The target, a NIPSNAP family containing protein, had the sequence: MRVFQLRTYTLKTPEAAAQYAEIWYAHITSLKAFHIQTHGVFQPLAHERQVIALVSYPENADVPALGAAYMSSDAFRADMAGFDIAMIEKVEETLLGALPASPLQ

The starting design, a 63-residue minibinder, had the sequence: SVEEKLAKIRMMVGLVQGTAGRLERMIARGEDREDIRKTAEELRKLIRYLKKAIEELEEELRQ

Folding the sequences together gives this model.
Amino acid sequence: MRVFQLRTYTLKTPEAAAQYAEIWYAHITSLKAFHIQTHGVFQPLAHERQVIALVSYPENADVPALGAAYMSSDAFRADMAGFDIAMIEKVEETLLGALPASPLQ
Amino acid sequence: SVEEKLAKIRMMVGLVQGTAGRLERMIARGEDREDIRKTAEELRKLIRYLKKAIEELEEELRQ
């Protein structure tokens, strides 16, 4: 059973959020090399400065270690090229287990 | 929250580590000196951002 994580990025401006949302085209692909699957990327309808991503990790993954390996990778650096990382105000992370009724397992 | 600021710091630490690794590989390969210098400047900029992110975490701890 995979471990899910909801990631909410708050950017300093709506324009930075739009820029970061575009980066997720690349992130979806680069995450696959680390066996991190993307199930959806969203913008809250009531919050124009946020990007929300739902990802999942392999069942026995050391999530902190796998995240660190991804974030230090050439692929992540390439994805983030040209984006001002200082525009990220905060990142919320919530680990989730799928309930039996969930379509995502 | 402190956890939210820490998550941001972890992203920046990743970029610092990756950029330092790239510098090591560029030097080992004998890449152009100007390209190496530009990458070193990118690393320097990331360090400034990381310092500011740490200051934000420290300010959050005071509140």
């Amino acid at each position: 059973m995979r471990v899910f994580q909801l990631r909410t990025y708050t950017l300093k401006t709506p324009e930075a959020a739009a820029q970061y949302a575009e980066i997720w085209y690349a992130h979806i692909t680069s995450l696959k090399a680390f066996h991190i699957q993307t199930h959806g990327v969203f913008q809250p309808l009531a919050h124009e400065r946020q990007v929300i991503a739902l990802v999942s990790y392999p069942e026995n993954a050391d999530v902190p270690a796998l995240g660190a390996a991804y974030m230090s990778s050439d692929a992540f650096r390439a994805d983030m090229a040209g984006f001002d990382i200082a525009m990220i105000e905060k990142v919320e992370e919530t680990l989730l287990g799928a309930l039996p009724a969930s379509p995502l397992q | 929250s402190v956890e939210e600021k820490l998550a941001k710091i972890r992203m920046m630490v990743g970029l610092v580590q990756g950029t330092a690794g790239r510098l090591e590989r560029m030097i080992a390969r004998g890449e152009d000196r100007e390209d190496i210098r530009k990458t070193a400047e990118e690393l320097r900029k990331l360090i400034r951002y990381l310092k500011k992110a740490i200051e934000e975490l420290e300010e959050e701890l005071r509140q």

Nothing here was measured: all structures and binding effects were computational predictions.

The binder met the target with two helices. At the centre of the site, M11, M12 and L15 of its first helix covered a hydrophobic patch formed by target Y9, M71, F76, M80, I85 and I88. To one side, binder E4, A7 and R10 lay along the target strand carrying K90 to E93. To the other, binder T19, R22 and R25 faced a target helix bearing D74 and R77. The binder's second helix added E42, paired with target R77, and Y49, resting on target I85 and A86. Each mutant was made from, and compared with, the best design so far, called the reference.

With G18S, predicted engagement of the target stayed about the same. In the binder's first helix, glycine had only grazed target S72, D74 and R77, whereas serine rested against S72 and R77. Binder K8 also gained a hydrogen bond to the backbone of target E89. These additions brought no clear advantage, and the starting design remained the reference.

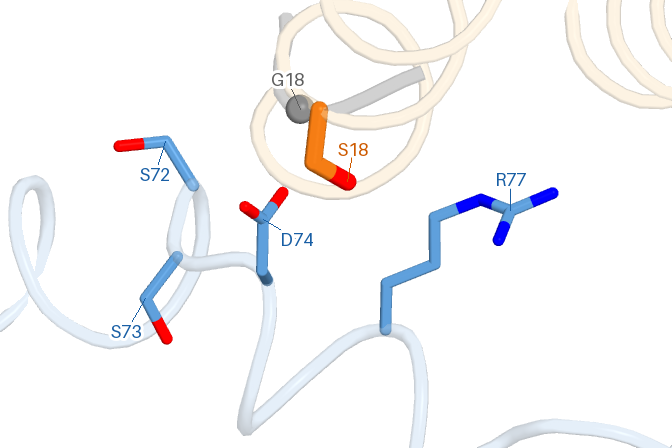
G18S is shown near target S72, S73, D74 and R77, with the old side chain gray, the new one orange and the target's residues blue. Here and below, any dashes link polar atoms that lie close in one sampled model; a bond that most other predictions lack is treated as absent in the text.

R10K with R25Y was expected to lower affinity sharply. The two first-helix arginines had formed salt bridges on opposite sides of the site, R10 with target E93 and R25 with target D74. The mutant could not be placed reliably on the target. Tyrosine's lack of charge and lysine's shorter reach were possible causes, but neither was tested alone, and the pair was dropped.

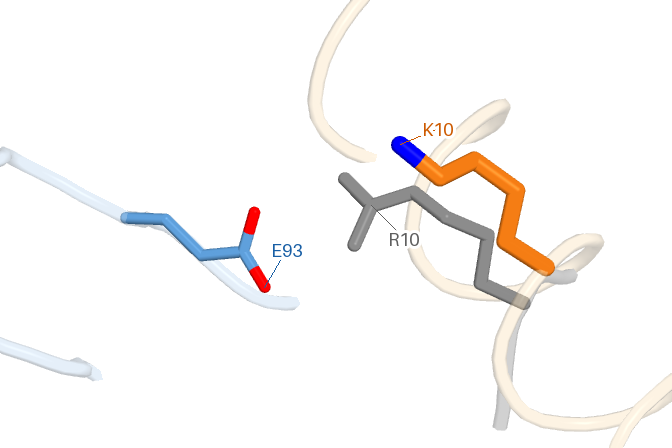
R10K is shown near target E93, with the mutant laid onto the reference pose.

Following G18S, R22E and A28E together, predicted affinity increased, and this mutant became the reference. Binder R22 had held a positive charge close to target R77, whereas E22 lay against it with the opposite charge, though without a salt bridge. Binder S18 also touched R77, binder K8 again bonded to the target E89 backbone, and position 28 had no lasting contact before or after. Since G18S alone had changed little, relief of repulsion was a plausible explanation, although the substitutions could have acted jointly.

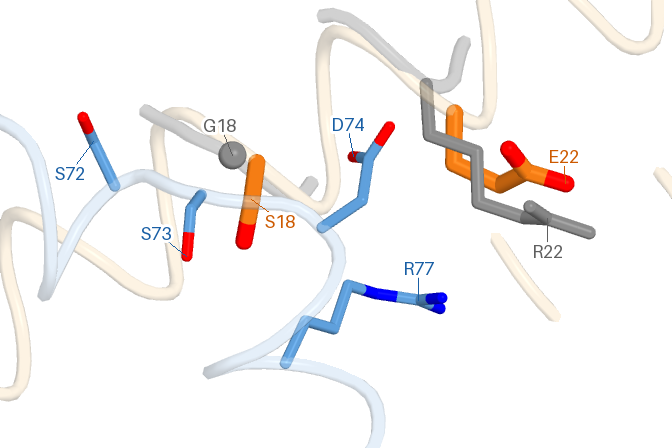
G18S and R22E are shown with target S72, S73, D74 and R77.

The mutant carrying E3M, E4M and L46F was predicted to be a poorer binder than the reference. Binder M4 still lay on target K90, V91 and E92, but lost glutamate's salt bridge to K90 and the backbone hydrogen bond to V91. Position 3 stopped brushing V91, and binder K8 lost its bond to target E89. In the second helix, F46 touched target I85 more fully than leucine had. That packing apparently did not repay the polar losses along the strand, and nothing was kept.

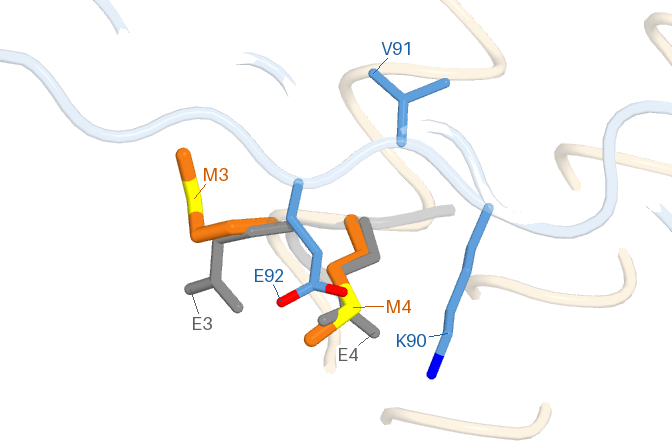
E4M and E3M are shown with target K90, V91 and E92.

When A7L and E42L were applied, modelled binding weakened greatly. Binder A7 had fitted against target V91 and E93, and binder E42 had formed a salt bridge with target R77. No trustworthy pose emerged for the mutant, which was discarded. Leucine might have crowded the strand at position 7, and could not replace the charge at 42, but the two effects could not be separated.

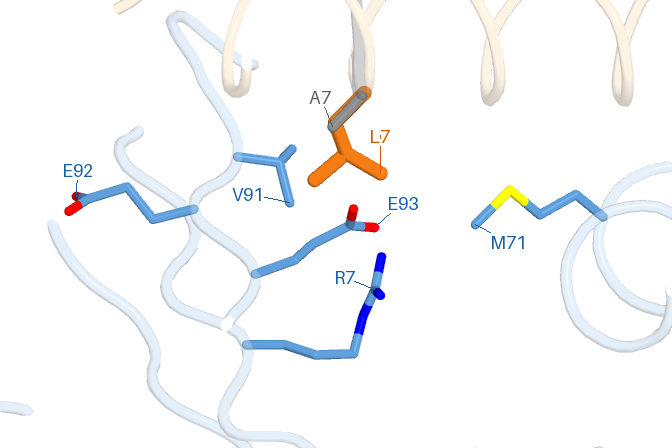
A7L is overlaid on the reference pose with target R7, M71, V91, E92 and E93.

The Y49D mutant was expected to bind more tightly than the reference, and it was carried forward. On the binder's second helix, tyrosine had covered target I85 and A86. Aspartate kept only the A86 contact and sat near the like charge of target D84, which in isolation looked unfavourable. However, binder K45 gained a salt bridge with D84, and binder M11 now reached I85. The benefit therefore seemed to come through other residues, a reason to inspect the whole interface after even a single substitution.

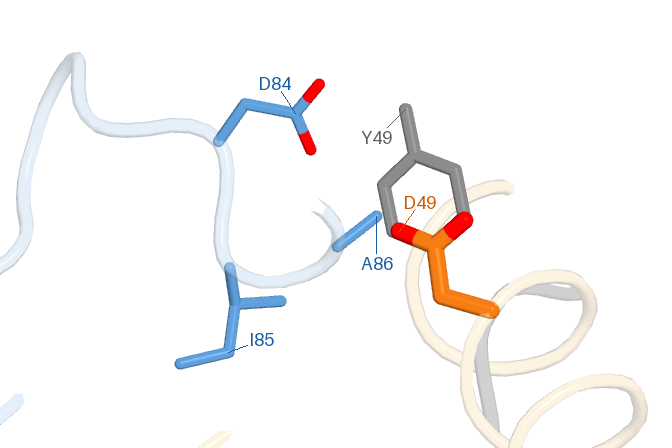
Y49D is shown with target D84, I85 and A86.

With E4K and S18E, predicted engagement fell steeply, and the reference stood. No dependable pose was found, leaving only the old contacts as a guide. Lysine at binder position 4 would have turned attraction to target K90 into repulsion. Glutamate at 18 suited target R77 in charge, but might have been too large for the space serine occupied.

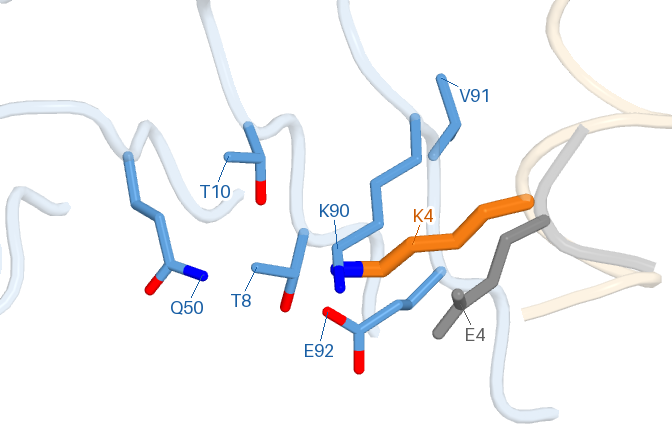
E4K is overlaid on the reference pose with target T8, T10, Q50, K90, V91 and E92.

Q17M was expected to leave affinity essentially intact, and it was not adopted. Glutamine and methionine at this first-helix position both leaned on S72 in a target loop. The two are similar in length but differ in polarity, which suggested that this contact did not depend on the amide.

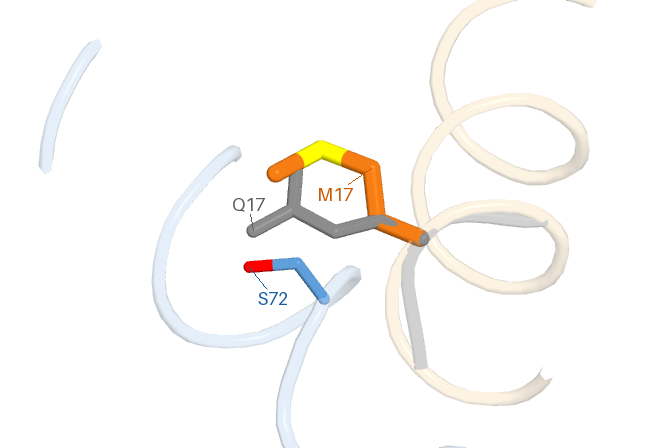
Q17M is shown beside target S72.

Following M11Q and S18L, computed affinity decreased greatly, and both were rejected. Binder M11 had nestled among target Y9, M71, F76, I85 and I88, while binder S18 touched target R77. The mutant's placement was too uncertain to interpret. Burying a polar amide in the hydrophobic patch was probably costly, but the bulkier residue at 18 could also have been responsible.

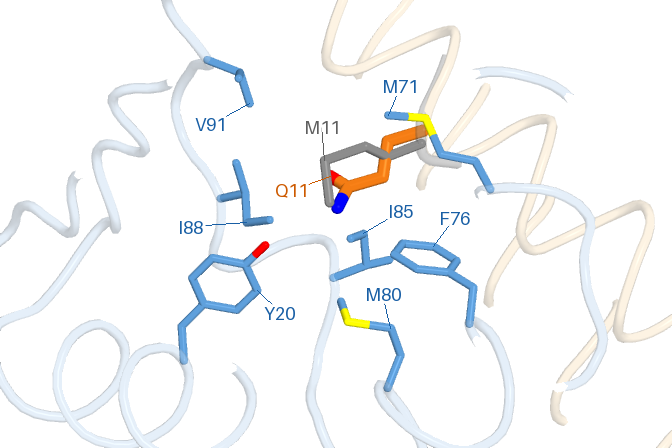
M11Q is overlaid on the reference pose with target Y20, M71, F76, M80, I85, I88 and V91.

E3D, E4V and L15E together gave a much poorer predicted binder, which was set aside. Binder L15 had contacted target F76, R77, M80 and I85, whereas E15 retained only F76. Binder V4 stayed on the strand without the K90 salt bridge or V91 backbone bond, and D3, like E3, only brushed V91. Binder K8 also lost its bond to target E89, and M11 its contact with I85. A charge in the hydrophobic patch was a likely liability, though the strand losses may have contributed.

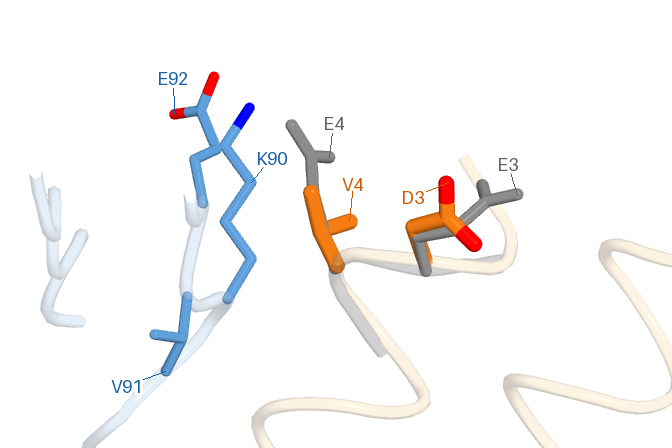
E4V and E3D are shown with target K90, V91 and E92.

When R10K and S18G were applied, binding was predicted to weaken, so neither was retained. Binder K10 preserved the salt bridge with target E93, but G18 merely grazed target S72 and R77, and binder K8 lost its bond to target E89. Glycine and serine had been about equivalent in the starting design. Either serine mattered more in this background, or lysine was an imperfect stand-in for arginine, or both.

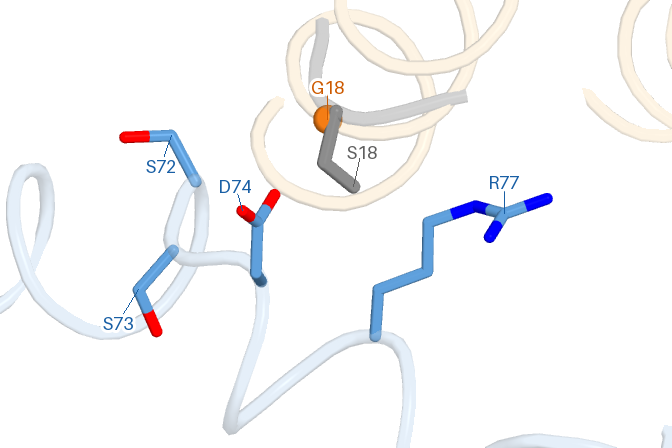
S18G is shown with target S72, S73, D74 and R77.

The R29E mutant was expected to bind about as tightly as the reference, which stayed in place. Neither residue at this first-helix position made steady contact with the target. The salt bridge from binder R25 to target D74 disappeared with little apparent cost, suggesting that this pair contributed modestly at most.

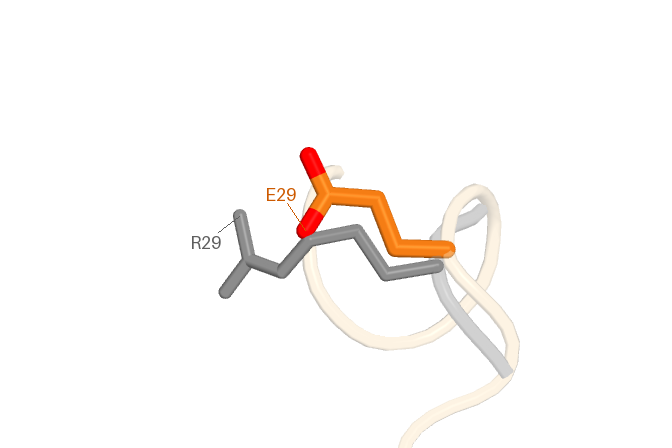
R29E is shown with no target residue near enough to be drawn.

With L15I, E22Q and D49L, predicted engagement waned, and the mutant was dropped. Binder I15 touched target F76 and M80 but no longer R77 or I85, perhaps because isoleucine branches nearer the backbone. Binder Q22 stayed against R77, and L49 against target A86. The K45–D84 and M11–I85 binder–target contacts that had arrived with Y49D both vanished, while binder K8 lost its bond to target E89 and approached the like charge of target K12. No single substitution could be blamed.

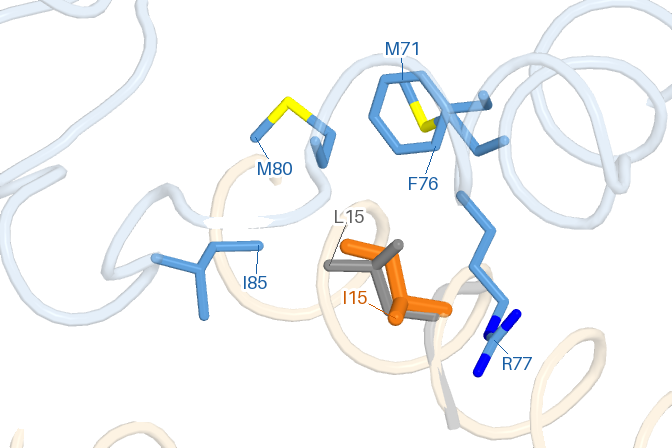
L15I is shown with target M71, F76, R77, M80 and I85.

R10L, E42K and L46M were together expected to lower affinity severely, and were not kept. Binder L10 gave up the salt bridge to target E93 and only skimmed target M71. Binder K42 lost the bridge to target R77, and M46 the faint contact with I85. Around R77, binder E22 gained a salt bridge, but T19 lost its hydrogen bond and R25 brought a like charge close. Binder K8 again lost its E89 bond and neared target K12. Disrupted charge pairing on both sides of the site was a reasonable explanation.

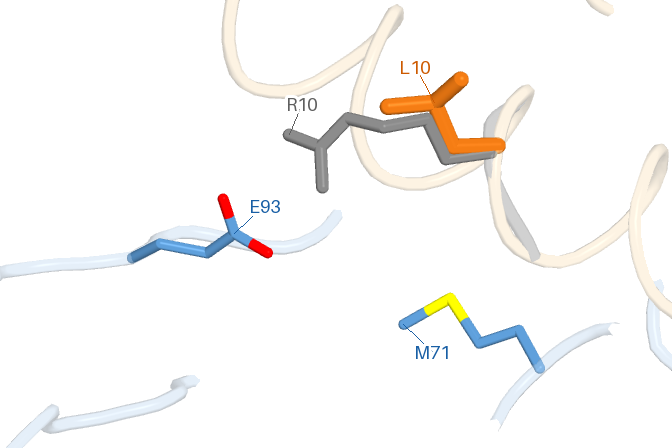
R10L is shown with target M71 and E93.

Following K8V and M12I, predicted affinity increased, making this mutant the reference. Binder K8 had hydrogen-bonded to the backbone of target I88 and E89, whereas valine rested against target K90. Binder I12 kept methionine's contact with target I85, and binder D49 shifted from A86 to I85. Binder E4 lost its salt bridge to K90, and A7 its contact with target E93. Compact hydrophobic side chains may have cost less to hold still than long flexible ones, but the contacts alone did not explain the gain.

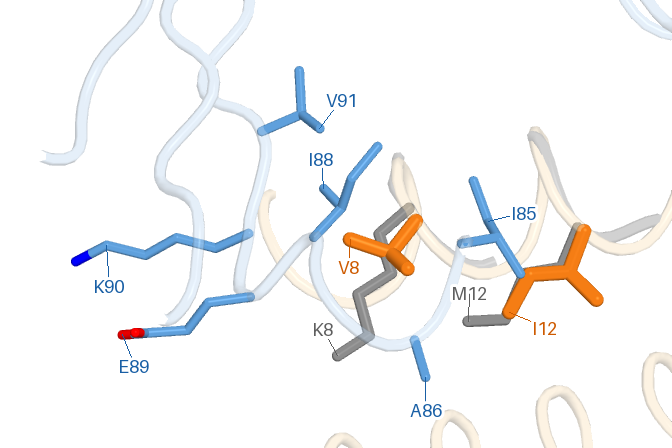
K8V and M12I are shown with target I85, A86, I88, E89, K90 and V91.

E4L was predicted to make a poorer binder than the reference, and it was discarded. Leucine kept the packing against target K90, V91 and E92 and the backbone bond to V91, and even removed a like charge near E92. The contacts thus did not account for the result. Longer-range attraction to K90, or glutamate's stabilising effect near the start of a helix, might have been lost.

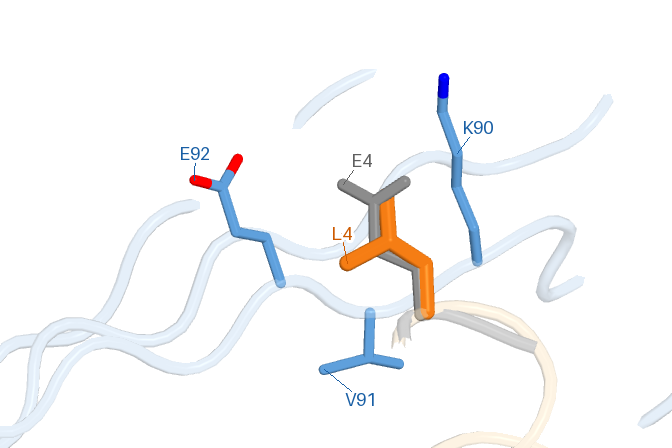
E4L is shown with target K90, V91 and E92.

When S18L was applied alone, modelled binding weakened greatly, and the reference was retained. Serine had touched target R77, while leucine spread across S72, S73, D74 and R77. Its binder neighbours lost their partners: Q17 left S72, E22 left R77, and R25 no longer bridged to D74. The larger side chain appeared to wedge this part of the interface apart, which could also have contributed to the earlier loss with M11Q.

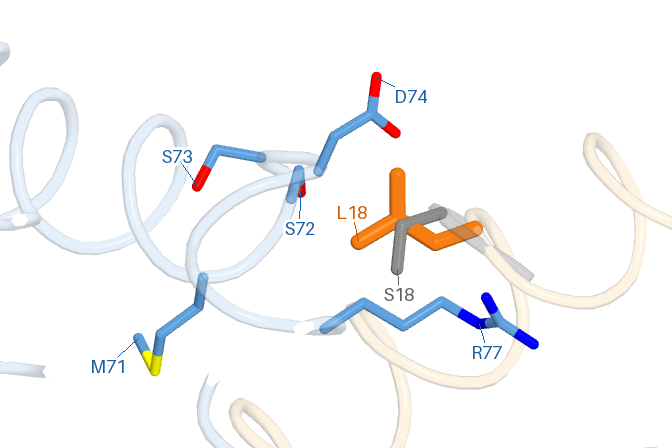
S18L is shown with target M71, S72, S73, D74 and R77.

The best design overall carried K8V, M12I, G18S, R22E, A28E and Y49D, giving the sequence: SVEEKLAVIRMIVGLVQSTAGELERMIERGEDREDIRKTAEELRKLIRDLKKAIEELEEELRQ

It was predicted to bind far better than the starting design, with a confidently modelled interface. That interface also included a hydrogen bond from binder K5 to the target E89 backbone and a salt bridge from binder E56 to target K12.

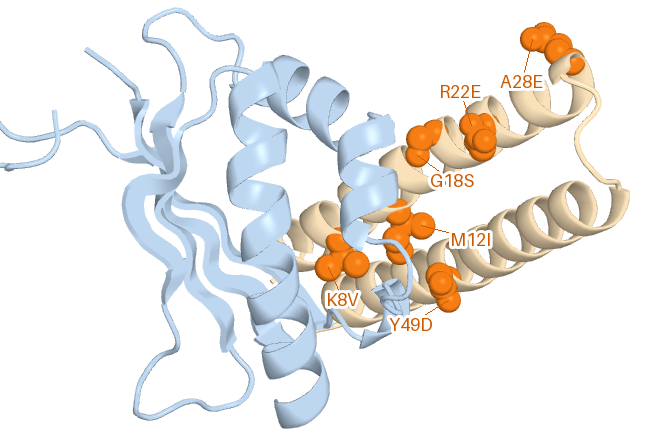
The whole final complex is shown with the target pale blue, the binder pale orange and the side chains that differ from the start as orange spheres.

Taken together, the predictions favoured a hydrophobic centre, with binder M11, I12 and L15 covering the patch around target F76, M80 and I85. Along the target strand, they favoured glutamate at binder position 4, a small residue at 7, valine at 8 (tested only with I12) and arginine at 10 facing E93. Around target R77, they favoured a small residue at 18, the hydrogen bond from T19, and glutamates at 22 and 42. Near the target loop at D84, they preferred aspartate to tyrosine at 49, with binder K45 supplying the salt bridge. Binder positions 17 and 29 tolerated the changes tried. The clearest things to avoid, each tested alone, were leucine at 18 and leucine in place of E4. Combined substitutions also argued, less directly, against polar residues at 11 or 15, extra bulk at 7, and removing the charges that paired with target E93 and R77.